The target was a TPR repeat-containing protein from Methanohalobium.

Target sequence: MSENKNLDELQKKVKSCIQSKEPVTCINQTIRFANENDIDGIDLLELSIQERVNNNYDIAYVYTLASVQFLDNGEKAQAYHNAALIETSTGDENKAEDHYRIALELSPEYIRAHYNYAGLLDKLGRTDEAEKHYKKAKSLEANI

Starting minibinder: SLQDKLKEILKRSSVKFEVAAGKFETSLFNLMMLAKSDPGKYTPAVVKEETKKIKATRKADKAALTIQLAADIAAL

Modelled complex:
């Protein structure tokens, strides 16, 4: 079974699933299909980004949460960061903050997560907290 | 101390892994945005080939950083 054909088939299944099923059902079906068809966490993150670009946030969320099952602890931070980006786009700022904090707990030197969390904090009027994360991100960039 | 040296190795390595992850995400997001804004230039075939390159670079970057981390730890 080809990886490209398998990704196309997965996309059809998830699109159909989300129209009629709860997100958790679609996440579990995605995990099962990925296990059976050699689809990895990076492939799922690609699909999440694709759907986010097209404003299909419910589908993007399914791919992002499914990807956690296929990522090591160092890579899970990227999945939680992507979940927070989606939640920010849909106006669920409390969930977004929670997932930024999980991403930064998993990877304290995650430059993009610091920047994007700072942006959320600024939006919420928590300017002193935002500045702390902006400074952390800039310091981390300087150490590369 | 060896503990301090290990902590610095792990911190520097973590930053490099996150930069590579950010490069992947930014490259892919920008490609897909370009495909929306200029579909004549960024046809489905072009997007498919560029996506393949971006994913290959991500996997290569992770592999190289994993090898360097192991080598840095072993040199302690």
């Amino acid at each position: 079974m080809s990886e490209n054909k398998n990704l196309d088939e997965l996309q059809k299944k998830v699109k159909s699933c989300i129209q009629s099923k709860e997100p958790v059902t679609c996440i579990n079906q995605t995990i099962r299909f990925a296990n059976e068809n050699d689809i990895d966490g990076i492939d799922l993150l690609e699909l999440s980004i694709q759907e986010r670009v097209n404003n299909n946030y419910d589908i993007a969320y399914v791919y992002t949460l499914a990807s956690v099952q296929f990522l090591d602890n160092g890579e899970k931070a990227q999945a939680y960061h992507n979940a927070a980006l989606i939640e920010t786009s849909t106006g669920d700022e409390n969930k977004a903050e929670d997932h930024y904090r999980i991403a930064l707990e998993l990877s304290p030197e995650y430059i993009r997560a610091h920047y994007n969390y700072a942006g959320l904090l600024d939006k919420l009027g928590r300017t002193d907290e935002a500045e702390k994360h902006y400074k952390k991100a800039k310091s981390l960039e300087a150490n590369i | 101390s060896l503990q301090d040296k290990l902590k610095e190795i792990l911190k520097r390595s973590s930053v490099k892994f996150e930069v590579a992850a950010g490069k992947f995400e930014t490259s892919l997001f920008n490609l897909m945005m370009l495909a929306k804004s200029d579909p004549g230039k960024y046809t489905p075939a072009v997007v498919k080939e560029e996506t393949k390159k971006i994913k290959a670079t991500r996997k290569a970057d992770k592999a190289a950083l994993t090898i360097q981390l192991a080598a840095d730890i072993a040199a302690l």

All structures and binding outcomes were computed, and none was checked by experiment.

## Mutant 1: F24S+M32N

In the starting binder, the first working design, helix 1 residue F24 packed on target I42, and M32 on target I49, Q50 and V53. Owing to F24S+M32N, the predicted complex weakened sharply. No reliable pose emerged, probably because small polar side chains could not cover these largely hydrophobic surfaces.

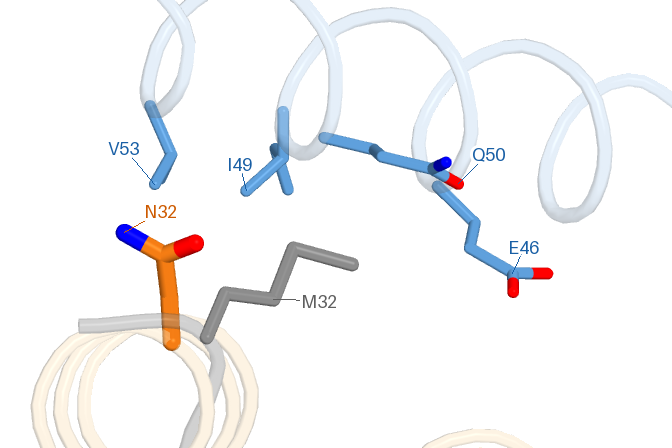
M32N overlaid on the earlier pose near target E46, I49, Q50 and V53, with the old side chain gray, the new one orange and target residues blue. These views use one predicted model apiece and draw its polar contacts as dashes; the text follows the consensus of the predictions, so the two can differ.

## Mutant 2: E18F

Binder E18, on helix 1, hydrogen-bonded to target S107 and packed on Y110. When E18F was introduced, the modelled complex was tighter, and this became the working design. The ring packed on target G74, Q78, S107 and Y110, with a backbone hydrogen bond to Q78. The added burial likely outweighed the lost bond to S107.

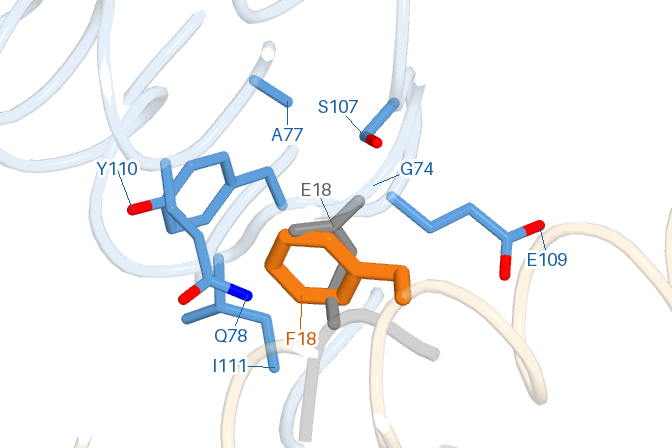
E18F beside target G74, Q78, S107 and Y110.

## Mutant 3: K36A

Binder K36, on helix 1, packed on target V53 and hydrogen-bonded to its backbone. For K36A, the prediction was weaker binding, and it was not kept. Alanine made no stable contact, presumably lacking both the reach and the donor group of lysine.

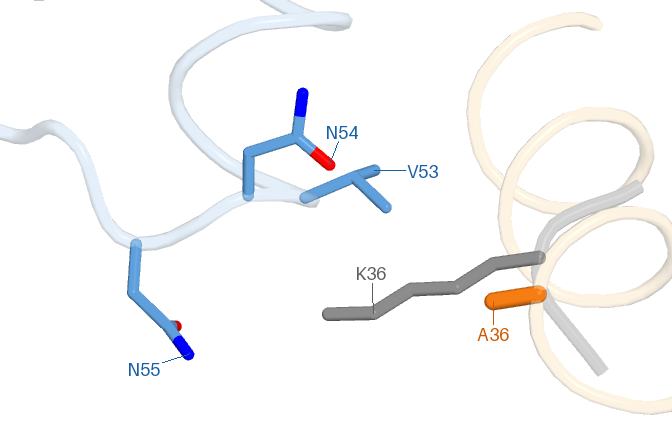
K36A near target V53, N54 and N55.

## Mutant 4: F18E+K55T

Binder F18 lay against target G74, Q78, S107 and Y110, while K55, on helix 2, packed on target I42 and formed a salt bridge with E46. The predicted interface of F18E+K55T was far worse than that of the working design. The binder could not be placed reliably. Reversing E18F probably contributed, as may the loss of a positive charge facing acidic target residues.

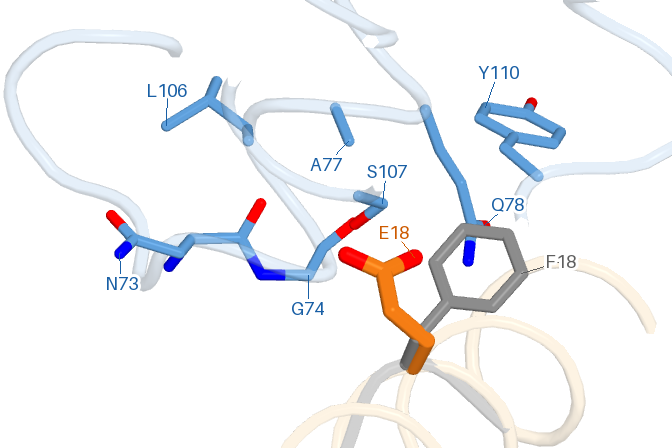
F18E overlaid on the earlier pose near target G74, Q78, S107 and Y110.

## Mutant 5: F18E+M33E

Here the same reversion was paired with a substitution at binder M33, a helix 1 residue resting on target V53. Owing to F18E+M33E, the modelled complex weakened greatly. The pose shifted, binder E18 retained only target Y110, and E33 merely grazed V53. Both glutamates gave up nonpolar packing, a likely shared cause.

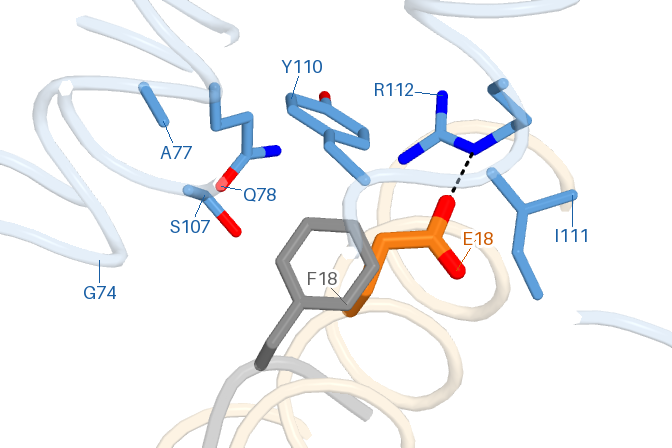
F18E near target G74, Q78, S107 and Y110.

## Mutant 6: S14A+M32F

On binder helix 1, S14 only brushed target L106, whereas M32 packed on target E46, I49, Q50 and V53. When S14A+M32F was introduced, the predicted complex was tighter, and both substitutions were carried forward. Binder F32 kept methionine's partners, and A14 had no consistent contact. A rigid ring may have covered the patch better, or alanine may have stabilized the helix; the two were not separated.

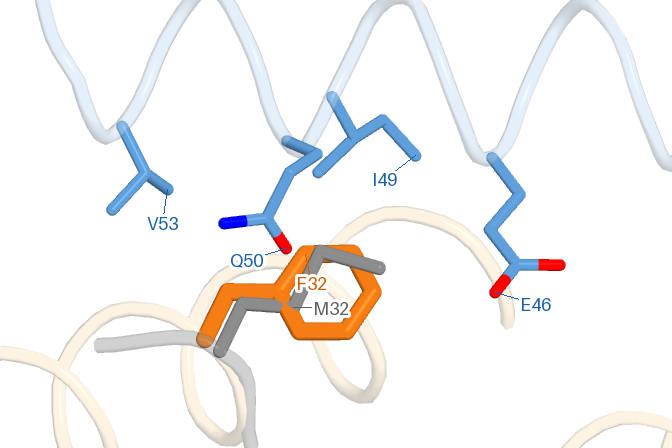
M32F beside target E46, I49, Q50 and V53.

## Mutant 7: K11V+F18L

Binder K11, on helix 1, formed a salt bridge with target E109, and F18 touched target G74, A77, Q78, S107 and Y110. For K11V+F18L, the computed verdict was weaker binding. Binder V11 packed on E109 without the charge pairing, and L18 no longer reached A77 or Q78. Leucine may have been too small, although the lost salt bridge could also have mattered.

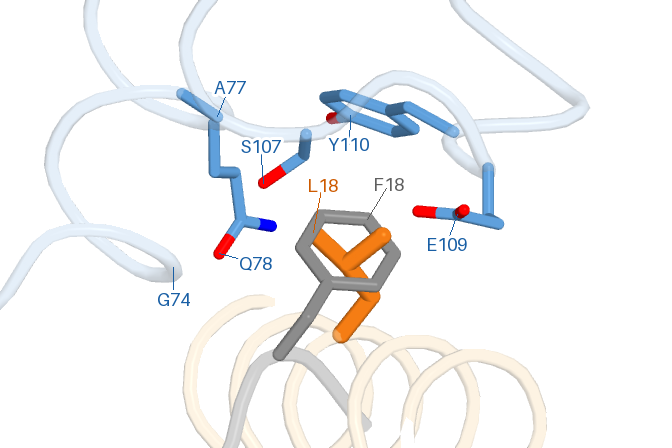
F18L near target G74, A77, Q78, S107 and Y110.

## Mutant 8: F32S

Binder F32 covered target E46, I49, Q50 and V53. The modelled interface of F32S fell far below that of the working design. No dependable pose was found. This lone substitution suggested that the interface relied on a large hydrophobic side chain here.

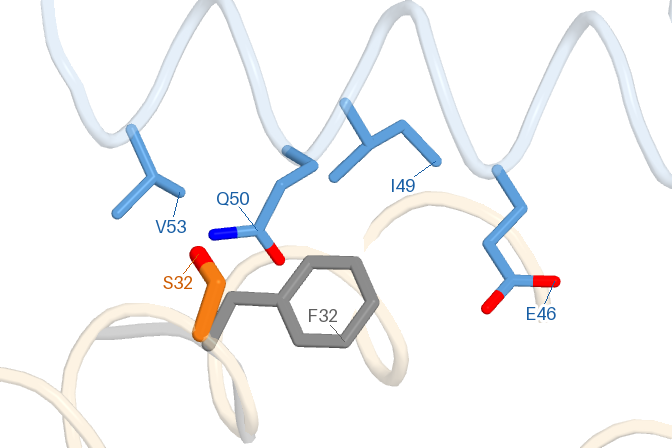
F32S overlaid on the earlier pose near target E46, I49, Q50 and V53.

## Mutant 9: F18Q+F29Y

Binder F18 occupied the site between target G74 and Y110, and F29, on helix 1, packed on target I49 and V53. Owing to F18Q+F29Y, the predicted complex weakened. Binder Y29 kept both partners, while Q18 hydrogen-bonded to the target G74 backbone but packed only on Y110. Reduced packing at position 18 was the likelier cause, though it was not isolated.

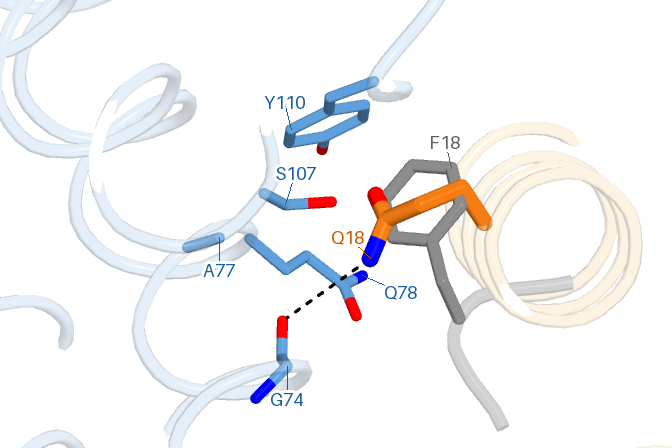
F18Q near target G74, Q78 and Y110.

## Mutant 10: A21V+L28H

On binder helix 1, A21 sat against target G74 and E75, and L28 against target E46 and I49. When A21V+L28H was introduced, the modelled complex was much weaker. Its pose was unresolved. Branched valine may have crowded a close approach, or polar histidine may have suited I49 poorly.

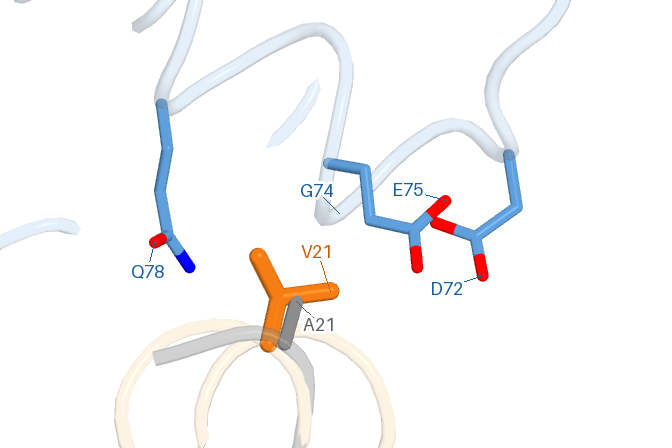
A21V overlaid on the earlier pose near target D72, G74, E75 and Q78.

## Mutant 11: E25D+L28M

Binder E25, on helix 1, packed on target I49, formed a salt bridge with R52 and hydrogen-bonded to N82; binder L28 touched target E46 and I49. For E25D+L28M, the prediction was poorer binding. Binder M28 preserved leucine's contacts, but D25 kept only I49. Aspartate may have been too short to reach polar partners, although a cost from the more flexible methionine was not excluded.

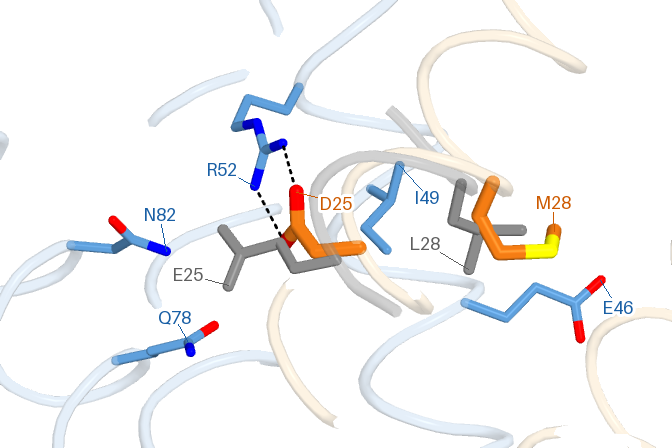
E25D+L28M near target E46, I49, R52 and N82.

## Mutant 12: E25R

This substitution reversed the charge of binder E25, which contacted target I49, R52 and N82. The predicted interface of E25R was about equal to that of the working design, which stayed unchanged. Arginine lay near the like-charged target R52, but packed on L45 and Q78 and hydrogen-bonded to Q78. These contacts apparently compensated, so length may have mattered more than charge.

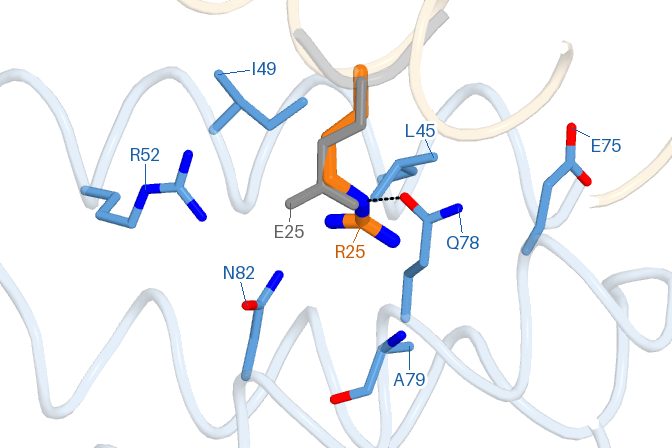
E25R beside target L45, R52 and Q78.

## Mutant 13: K62P

Binder K62, on helix 2, formed a salt bridge with target D72. Owing to K62P, the computed complex weakened severely. Proline made no lasting contact, the pose shifted, and binder F18 left target G74 and Q78. Besides removing the charge, proline probably distorted the helix.

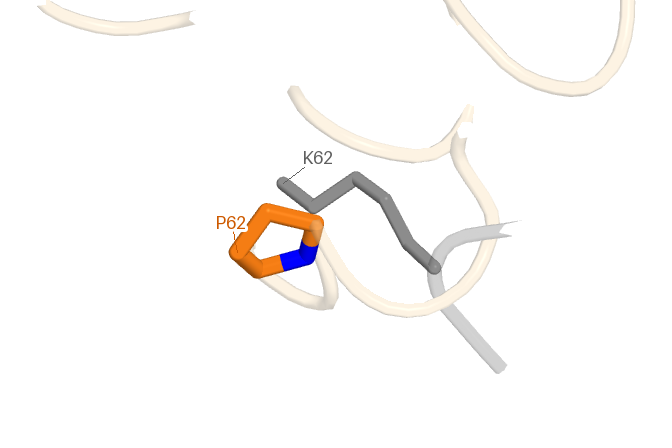
K62P with the earlier binder overlaid on the new pose and no target residue near enough to draw.

## Mutant 14: M33Y+T51Y

Binder M33 packed on target V53, and T51, on helix 2, just grazed target E46. When M33Y+T51Y was introduced, the predicted complex was far weaker. Binder Y51 packed on target M1 and E46 and hydrogen-bonded to E46, while Y33 scarcely reached V53. Binder A21 lost target G74 and E75, and K55 lost I42, so the added bulk may have disturbed the fit elsewhere.

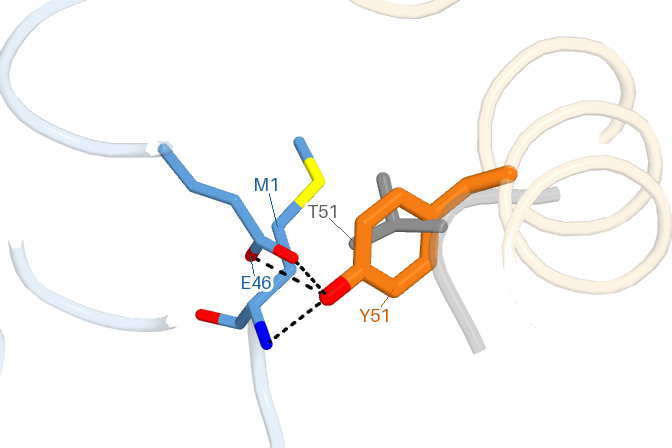
T51Y beside target M1 and E46.

## Mutant 15: F32S+K55D

Binder F32 covered the patch around target I49 and V53, while K55 packed on target I42 and formed salt bridges with D43 and E46. For F32S+K55D, the modelled result was much poorer binding. The binder adopted a different pose in which neither new residue held a contact. F32S alone had been very damaging, so any extra repulsion from aspartate could not be judged.

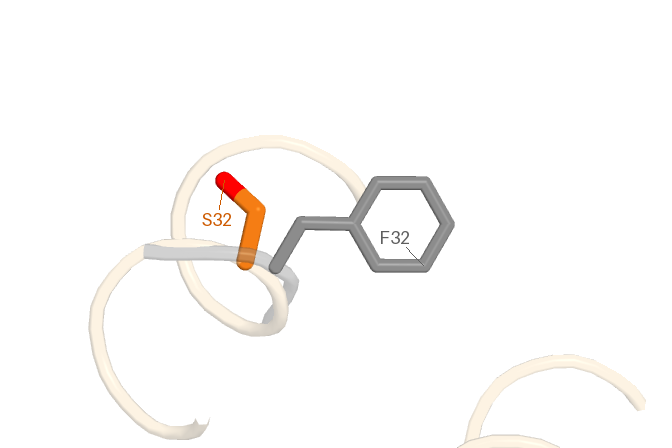
F32S with the earlier binder overlaid on the new pose and no target residue near enough to draw.

## Mutant 16: K16L+F29V

Binder K16, on helix 1, had no regular target contact, and F29 packed on target I49 and V53. The predicted interface of K16L+F29V was better than that of the working design, and both substitutions were adopted. Binder L16 brushed target I144, and V29 kept only V53. Binder A14 and V15 gained packing on target E109, and V15 on L140, while F18 lost target Q78. Helix 1 may have settled differently, but the contacts did not clearly explain the gain.

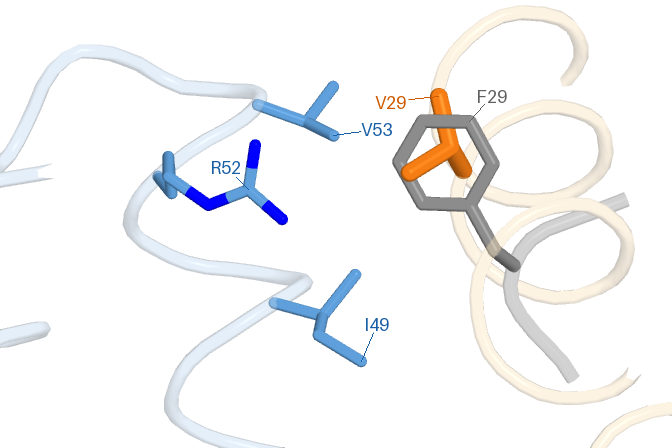
F29V near target I49, R52 and V53.

## Final design

The best design combined S14A+K16L+E18F+F29V+M32F. Its interface was confidently modelled and predicted to be far better than the starting one.

Final sequence: SLQDKLKEILKRSAVLFFVAAGKFETSLVNLFMLAKSDPGKYTPAVVKEETKKIKATRKADKAALTIQLAADIAAL

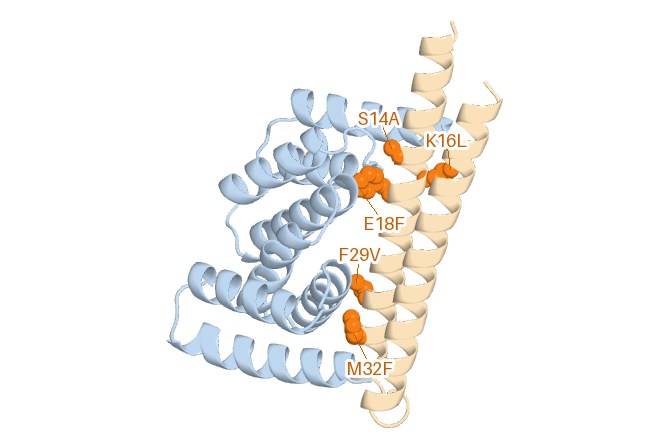
The whole final complex, with the target pale blue, the binder pale orange and side chains differing from the start as orange spheres.

The predictions favored large hydrophobic side chains at binder positions 18 and 32, best met by phenylalanine against target G74, A77, S107 and Y110, and against target I49, Q50 and V53, respectively. Binder K36 was favored for reaching the target V53 backbone. Position 25 accepted a long side chain of either charge, and valine sufficed at position 29 alongside K16L.

Binder F24 and L28 on target I42 and I49, and a small residue at position 21, appeared worth keeping, though they were changed only in pairs. The models also supported lysines at binder positions 55 and 62, facing target D43 and E46, and D72 and E75, although the effect of charge was never isolated. They disfavored small or polar replacements at positions 18 and 32, alanine at 36, proline at 62, and paired tyrosines at 33 and 51.